Client: The target is HicB, a bacterial antitoxin. What is its binding site like?

Consultant: It combines a helical face with neighbouring strands and loops, offering nonpolar patches, exposed backbone and charged side chains.

Client: Here is the target sequence: MAKARYRYNVILRPEPEGGFTATVPALPGCVTYGRTIEEARQMAKDAVTGYIASLKKHKEPIPSDDETLVTSLDLEYAPASGH

And the starting design, a 94-residue minibinder: RSRLDELFERQLAFAERERDPGRGLVFLLSAISLQYGREEGDPGESPYSRAFANPRIRAVFERLDAAADDDDEEVREALDRLADEKRREAARRR

Co-folded model of the target and the binder:
């Protein structure tokens, strides 16, 4: 029997120093690091689990990405200098 | 300067301000991984003991350790593992 479901978007970024950061925007401060994409994603899952447990313990609101939409913009831009 | 350095400072600041030991531990472990997770430790050693050369990390750890409820076993176990890393760094400095 399933309990409440918690959907969270995870943003993975390769870092110039190597490895990946995983950020969960719906949970302020939920940022993890892994040497591979899968490690970073697993670390994020563990961090989210601990984060939610803390929110539940203290009866704080639990954010969700159930209604969050993600899109991409392709922009052309000029140098910032000048005007 | 680097993006990872900026994230480290932000996460450490979150940990410094967080009152709940469980959430504070999430922020502290995040900060440690961001600054020290890139490195391979010596054979048979965790790279994270070096984090405890940083006095801000020590201070956050000590506050969370003192505040943690003994009946939260997962938080207590994680703090005990960090205590081992802190002791290893203290021994290294001597």
């Amino acid at each position: 029997m399933a309990k409440a479901r918690y959907r969270y978007n995870v943003i993975l970024r390769p870092e110039p120093e190597g490895g990946f950061t995983a950020t969960v925007p719906a949970l302020p401060g939920c940022v993890t690091y892994g040497r591979t994409i899968e490690e970073a994603r697993q670390m994020a899952k563990d961090a989210v689990t601990g984060y939610i447990a803390s929110l539940k313990k203290h009866k704080e609101p639990i954010p969700s990405d159930d209604e969050t939409l993600v899109t991409s913009l392709d922009l052309e831009y000029a140098p910032a200098s000048g005007h | 300067r680097s993006r990872l350095d900026e994230l480290f400072e932000r996460q450490l600041a979150f940990a410094e301000r967080e009152r709940d030991p469980g959430r504070g531990l999430v922020f502290l472990l995040s900060a440690i991984s961001l600054q020290y997770g890139r490195e391979e430790g010596d054979p048979g050693e965790s790279p994270y003991s070096r984090a405890f050369a940083n006095p801000r990390i020590r201070a956050v750890f000590e506050r969370l350790d003192a505040a943690a409820d003994d009946d939260d076993e997962e938080v207590r176990e994680a703090l005990d593992r960090l205590a081992d890393e802190k002791r290893r760094e203290a021994a290294r400095r001597r």

Consultant: All structures and binding outcomes here are computed predictions, not laboratory measurements. Each step edits the incumbent, the best binder so far.

Client: The first step is F27Y, in helix 2, where the binder's Phe27 rests against target Gly29. Does the variant bind more tightly than the starting design?

Consultant: Yes, it is predicted to bind more tightly, and becomes the incumbent. Tyr27 still rests on Gly29, while binder Leu29 and Leu34 gain contacts with target Asp46 and Tyr33, and some outlying polar links disappear. The benefit may come from how the helix settles, since the added hydroxyl has no evident partner.

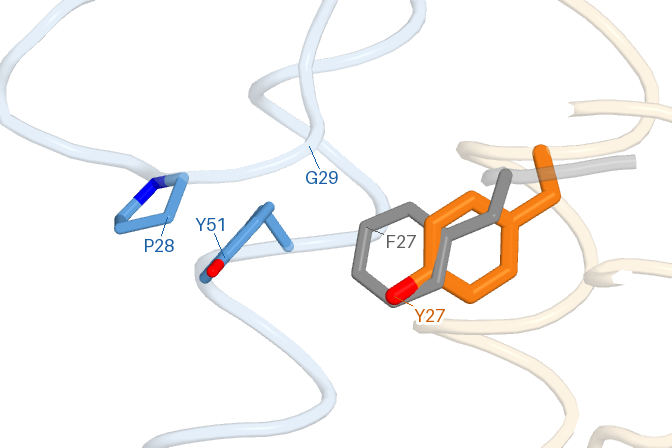
F27Y near target Pro28, Gly29 and Tyr51, with the old side chain gray, the new one orange and target residues blue. In every panel, a dashed line is a polar contact in that particular model; the description keeps to bonds found in a majority of the models.

Client: In helix 1, binder Arg3 forms a salt bridge with target Glu15 and lies against the like-charged Arg13. Is R3Y better, worse or equivalent?

Consultant: A far worse binder, by prediction. Tyr3 only grazes Glu15. The salt bridge probably outweighs any repulsion from Arg13, and a neutral ring cannot replace it.

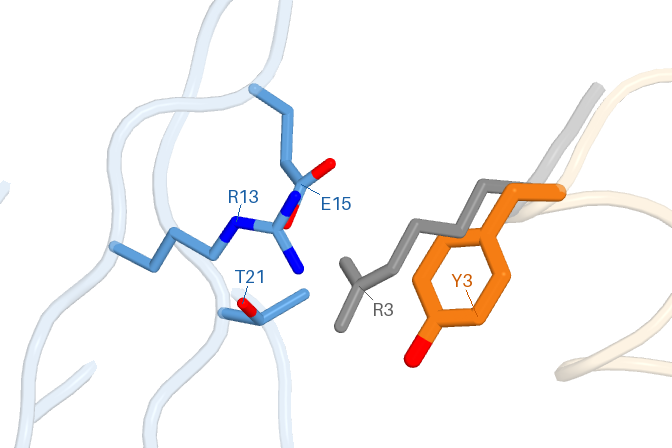
R3Y beside target Arg13, Glu15 and Thr21.

Client: Binder Glu62, in helix 4, has no steady contact with the target. Does E62D enhance binding?

Consultant: No, predicted binding is essentially unaltered, so the incumbent stays. Asp62 makes no lasting contact either, and shortening an acid away from the interface presumably matters little.

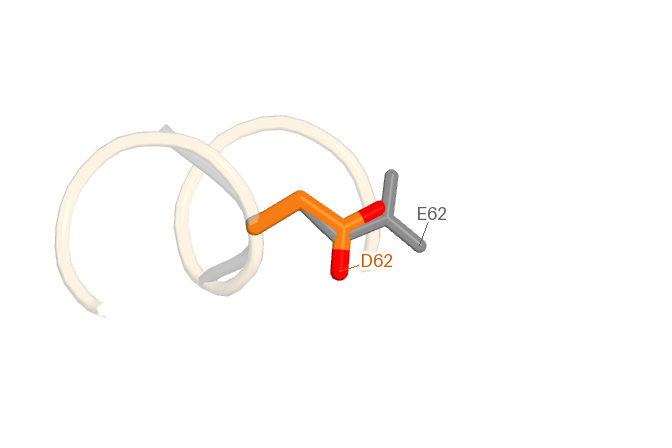
E62D, with no target residue close enough to draw.

Client: Binder Arg23, in helix 2, leans on target Tyr51 and Ser54 and hydrogen-bonds to that serine. Does R23N weaken binding?

Consultant: Yes, modelled binding is weaker. Asn23 keeps the hydrogen bond but loses the packing, suggesting that arginine's long side chain is useful for covering this part of the target helix.

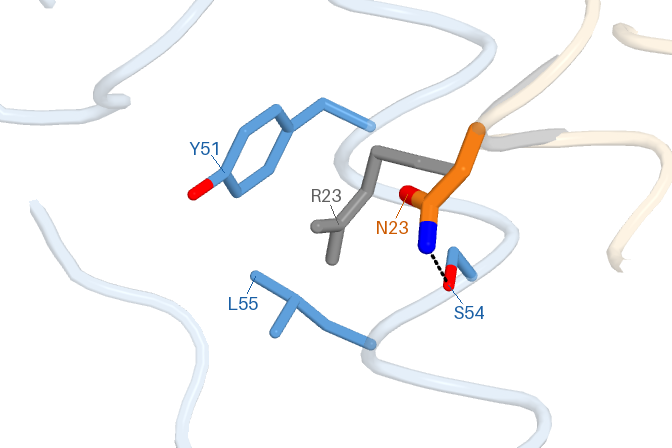
R23N beside target Tyr51, Ser54 and Leu55.

Client: Binder Gln11, in helix 1, hydrogen-bonds to the backbone of target Gly29 and touches Val31. Does Q11Y compromise recognition?

Consultant: Yes, predicted recognition is badly compromised. Tyr11 touches both residues without making the hydrogen bond, and binder Tyr27 loses its contact with Gly29. An amide seems to suit this exposed backbone better than a bulky ring.

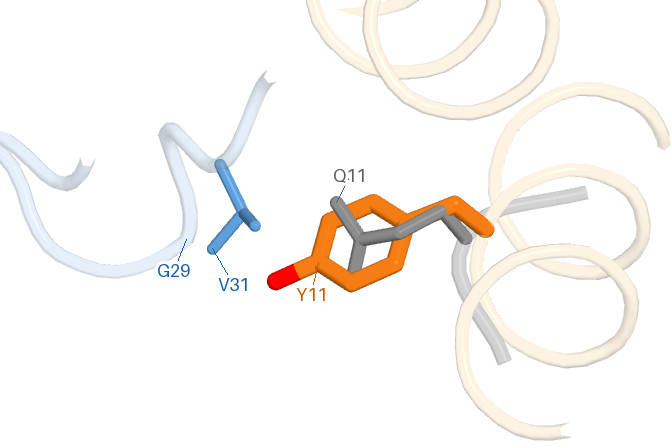
Q11Y beside target Gly29 and Val31.

Client: Binder Asp20, in a loop, hydrogen-bonds to target Ser54 and nestles against it and His58. Does D20Q bind more tightly than the incumbent?

Consultant: No, binding is expected to be much weaker. Gln20 hydrogen-bonds to His58 instead, and binder Arg23 stops packing against Ser54. Either the extra length or the lost charge could be responsible.

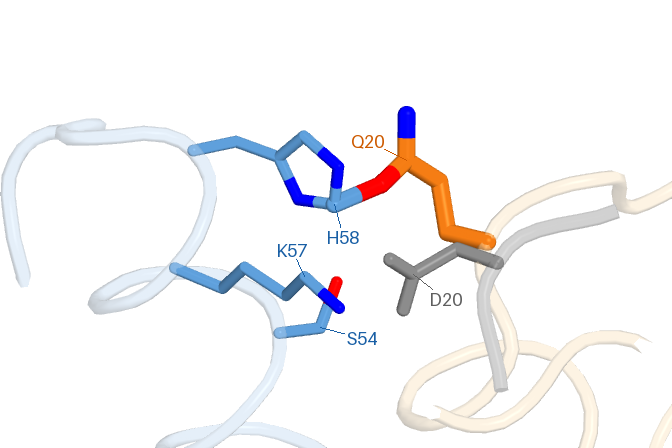
D20Q near target Ser54, Lys57 and His58.

Client: Q11L+V75W changes the binder's Gln11, at target Gly29 and Val31, and its Val75 in helix 5, which skims target Gly50 and Ala53. Better, worse or equivalent?

Consultant: Far worse in the prediction, with no reliable placement of the binder from which to read contacts. Leucine cannot make glutamine's side-chain hydrogen bond, and tryptophan may crowd the target helix, but their effects cannot be separated.

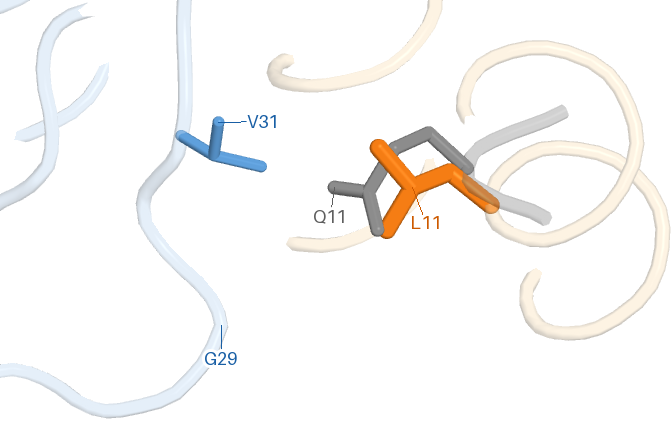
Q11L near target Gly29 and Val31.

Client: D20L replaces the binder's loop aspartate, which contacts target Ser54 and His58. Is binding enhanced?

Consultant: No, predicted binding is greatly diminished, and the binder's placement is uncertain. With both glutamine and leucine faring poorly, this polar spot appears to prefer a short, negatively charged hydrogen-bond acceptor.

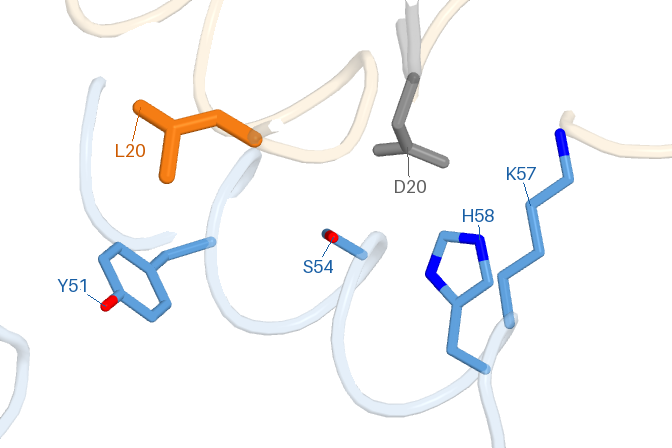
D20L laid onto the earlier design's pose, near target Tyr51, Ser54, Lys57 and His58.

Client: Binder Ser30, in helix 2, hydrogen-bonds to the backbone of target Val31, while binder Glu74, in helix 5, brushes target Lys3 and Thr49. Does S30G+E74Y make a weaker binder?

Consultant: No, a stronger one is predicted, and both edits enter the incumbent. Gly30 gives up the hydrogen bond and only skims target Val31 and Thr32, while Tyr74 settles against target Gly50. Binder Leu34 also reaches Val31, and binder Arg23 pairs with target Glu60. Glycine may allow a closer approach, and the ring may cover more surface, but neither edit can be credited alone.

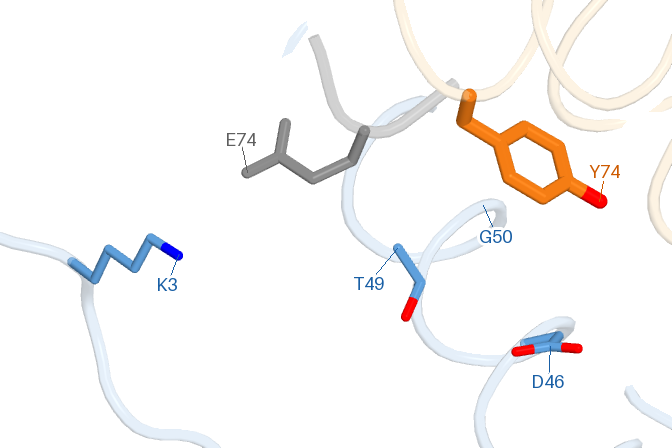
E74Y near target Lys3, Asp46, Thr49 and Gly50.

Client: Binder Arg3 now contacts target Arg13, Glu15 and Thr21, and binder Gly22, in helix 2, scarcely reaches target Ser54. Does R3Y+G22L compromise recognition?

Consultant: Yes, severely, as modelled. Tyr3 lies against Arg13 and Glu15, and Leu22 against target Gly50, Ala53 and Ser54. The added packing apparently cannot offset losing arginine's salt bridge and hydrogen bond. That agrees with R3Y alone, though leucine's own effect is unknown.

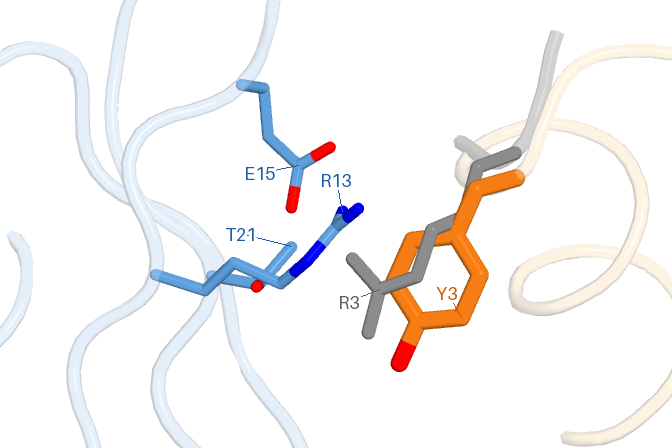
R3Y near target Arg13, Glu15 and Thr21.

Client: Binder Glu40, in a loop, forms a salt bridge with target Arg35. Does E40G bind more tightly than the incumbent?

Consultant: Yes, computed binding is tighter, and the edit is kept. Gly40 hardly contacts Arg35. Elsewhere, binder Asp20 pairs with target Lys57 and binder Val26 regains target Cys30 and Ala47, although the recent gains at binder Leu34 and Arg23 vanish. The binder may sit more favorably overall, so a salt bridge in a model need not be an asset.

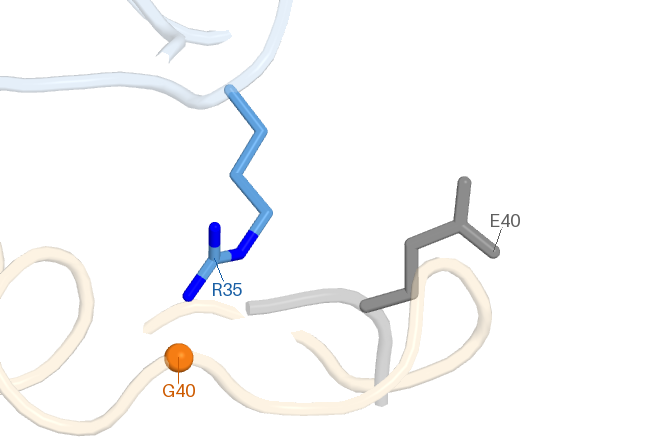
E40G near target Arg35, with the old binder laid onto the new pose.

Client: Binder Leu4, in helix 1, sits against target Glu15, Glu17 and Tyr33, and binder Gly37, in helix 2, grazes that tyrosine. How does L4H+G37D rate: better, worse or equivalent?

Consultant: Much worse, by prediction, with no dependable bound arrangement. Histidine may spoil leucine's packing, or aspartate may add unwelcome bulk and charge beside the target's ring. Either or both could contribute.

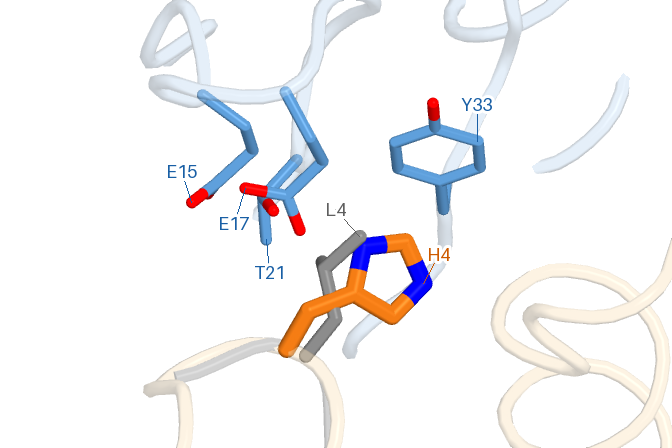
L4H near target Glu15, Glu17, Thr21 and Tyr33.

Client: Binder Gly22 lightly touches target Gly50, Tyr51 and Ser54, and binder Tyr74 now rests on target Thr49. Does G22D+Y74I enhance binding?

Consultant: No, modelled binding is sharply diminished. Asp22 meets Ser54 and forms a salt bridge with target Lys57, and Ile74 still touches Thr49, but binder Leu29 loses target Ala47. These contacts hardly explain so large a drop, and neither edit is isolated.

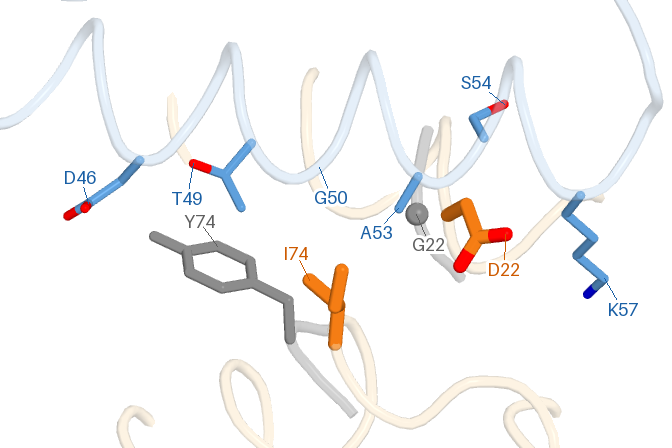
G22D+Y74I near target Asp46, Thr49, Gly50, Ala53, Ser54 and Lys57.

Client: Binder Ser2, in the opening loop, just brushes target Glu17. Does S2A weaken binding?

Consultant: Yes, predicted binding is much weaker. Ala2 brushes Glu17 too, so the contacts offer no explanation. Serine often caps the start of a helix, but that role is only a possibility here.

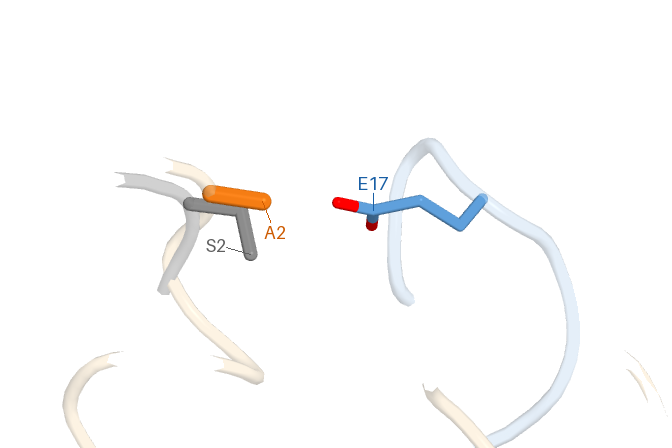
S2A beside target Glu17.

Client: R3I+S33M changes binder Arg3, at target Arg13 and Glu15, and binder Ser33 in helix 2, which touches target Tyr33 and Met43 and hydrogen-bonds to that tyrosine's backbone. Is recognition compromised?

Consultant: Yes, heavily, in the prediction. Ile3 still touches Arg13, and Met33 keeps both neighbours, but the salt bridge to Glu15 and the backbone hydrogen bond are gone. Nonpolar contact seems a poor substitute, though each edit's share is unknown.

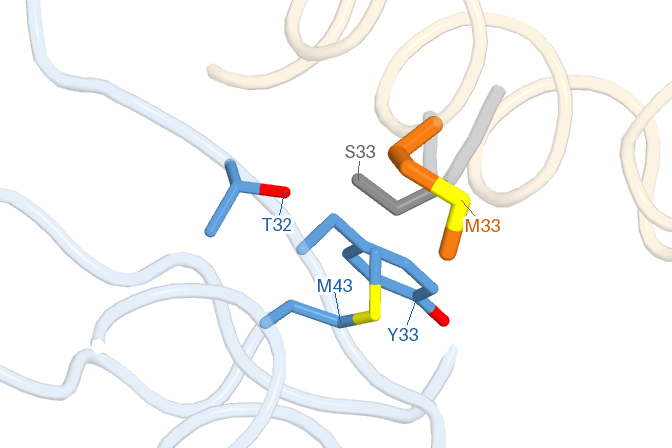
S33M beside target Thr32, Tyr33 and Met43.

Client: S33K alone replaces that same binder serine, at target Tyr33 and Met43. Does it bind more tightly than the incumbent?

Consultant: No, expected binding is weaker. Like methionine, Lys33 keeps the packing and loses the hydrogen bond, while binder Gln11 and Val26 slip off target Val31 and Cys30. A small hydroxyl probably fits this strand better than a long chain.

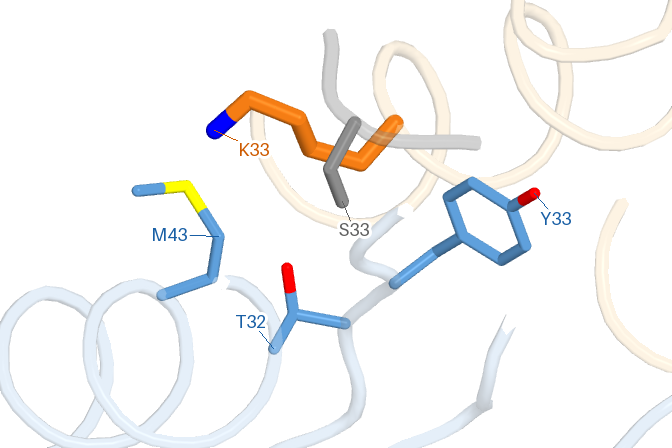
S33K beside target Thr32, Tyr33 and Met43.

Client: The binder's loop residue Gly40 makes only glancing contact with target Arg35. Is G40A better, worse or equivalent?

Consultant: A worse binder, as computed. Ala40 makes the same glancing contact, so the interface shows no clear cause.

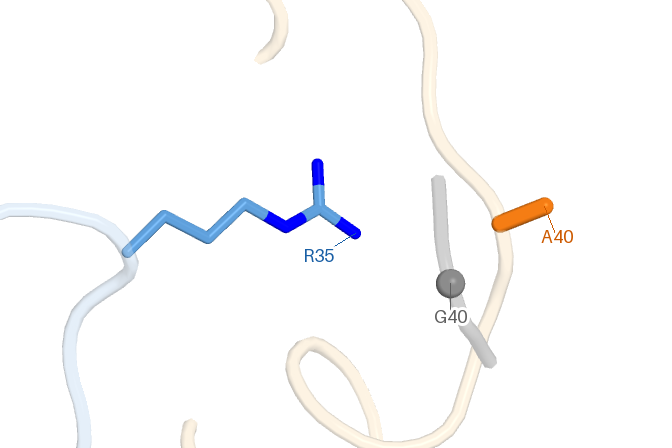
G40A near target Arg35.

Client: G40M replaces the same binder glycine near target Arg35. Is binding enhanced?

Consultant: No, predicted binding is essentially unaltered, and glycine stays. Met40 has no steady target contact. Since methionine matches glycine while alanine and glutamate trail it, neither small size nor flexibility explains this position.

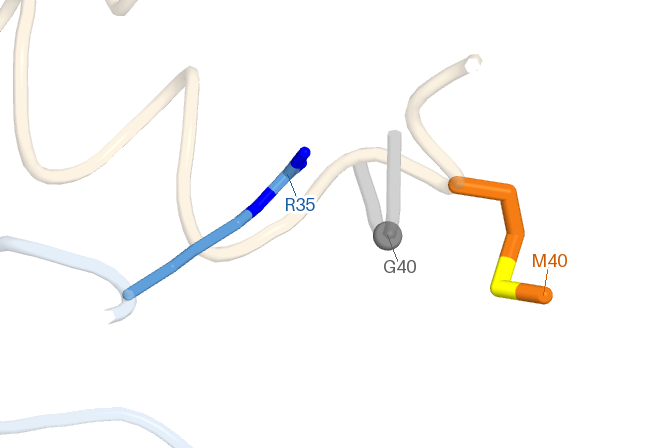
G40M near target Arg35.

Client: Which design comes out best overall?

Consultant: The incumbent carrying F27Y+S30G+E40G+E74Y. It is predicted to bind far better than the start, with a confidently modelled interface.

Its sequence is: RSRLDELFERQLAFAERERDPGRGLVYLLGAISLQYGREGGDPGESPYSRAFANPRIRAVFERLDAAADDDDEYVREALDRLADEKRREAARRR

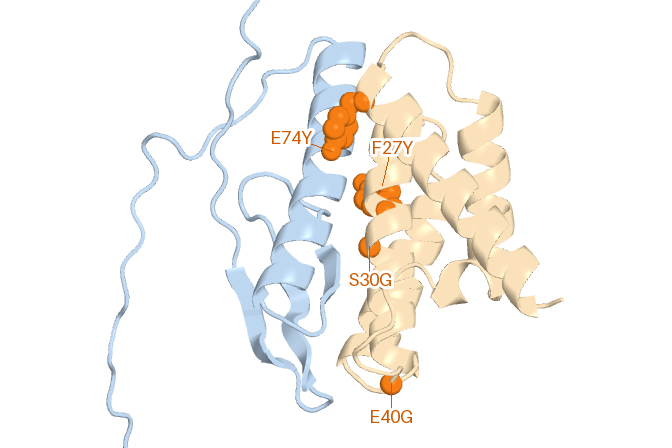
The final complex, with the target pale blue, the binder pale orange and the side chains that differ from the start as orange spheres.

Client: So what does this target want from a binder?

Consultant: The predictions favor a packed centre with precisely placed polar contacts. In binder helix 2, Val26 covers target Cys30, Ala47, Gly50 and Tyr51, Leu29 meets target Asp46 and Ala47, and Leu34 and Tyr36 lie against target Tyr33, though no edit tests these four. Binder Leu4 adds packing on the strands.

On the binder, they favor arginine at 3 for target Glu15, an amide at 11 and a small hydroxyl at 33 for the target's backbone, and a short acid at 20 for target Ser54 and Lys57. They also favor a long arginine at 23, tyrosine over phenylalanine at 27, and Gly30 together with Tyr74. Serine at 2 and glycine or methionine at 40 are preferred for unclear reasons.

What they disfavor most consistently is trading the polar contacts at binder positions 3, 11, 20 and 33 for aromatic, greasy or longer side chains, even when the replacement still touches the target.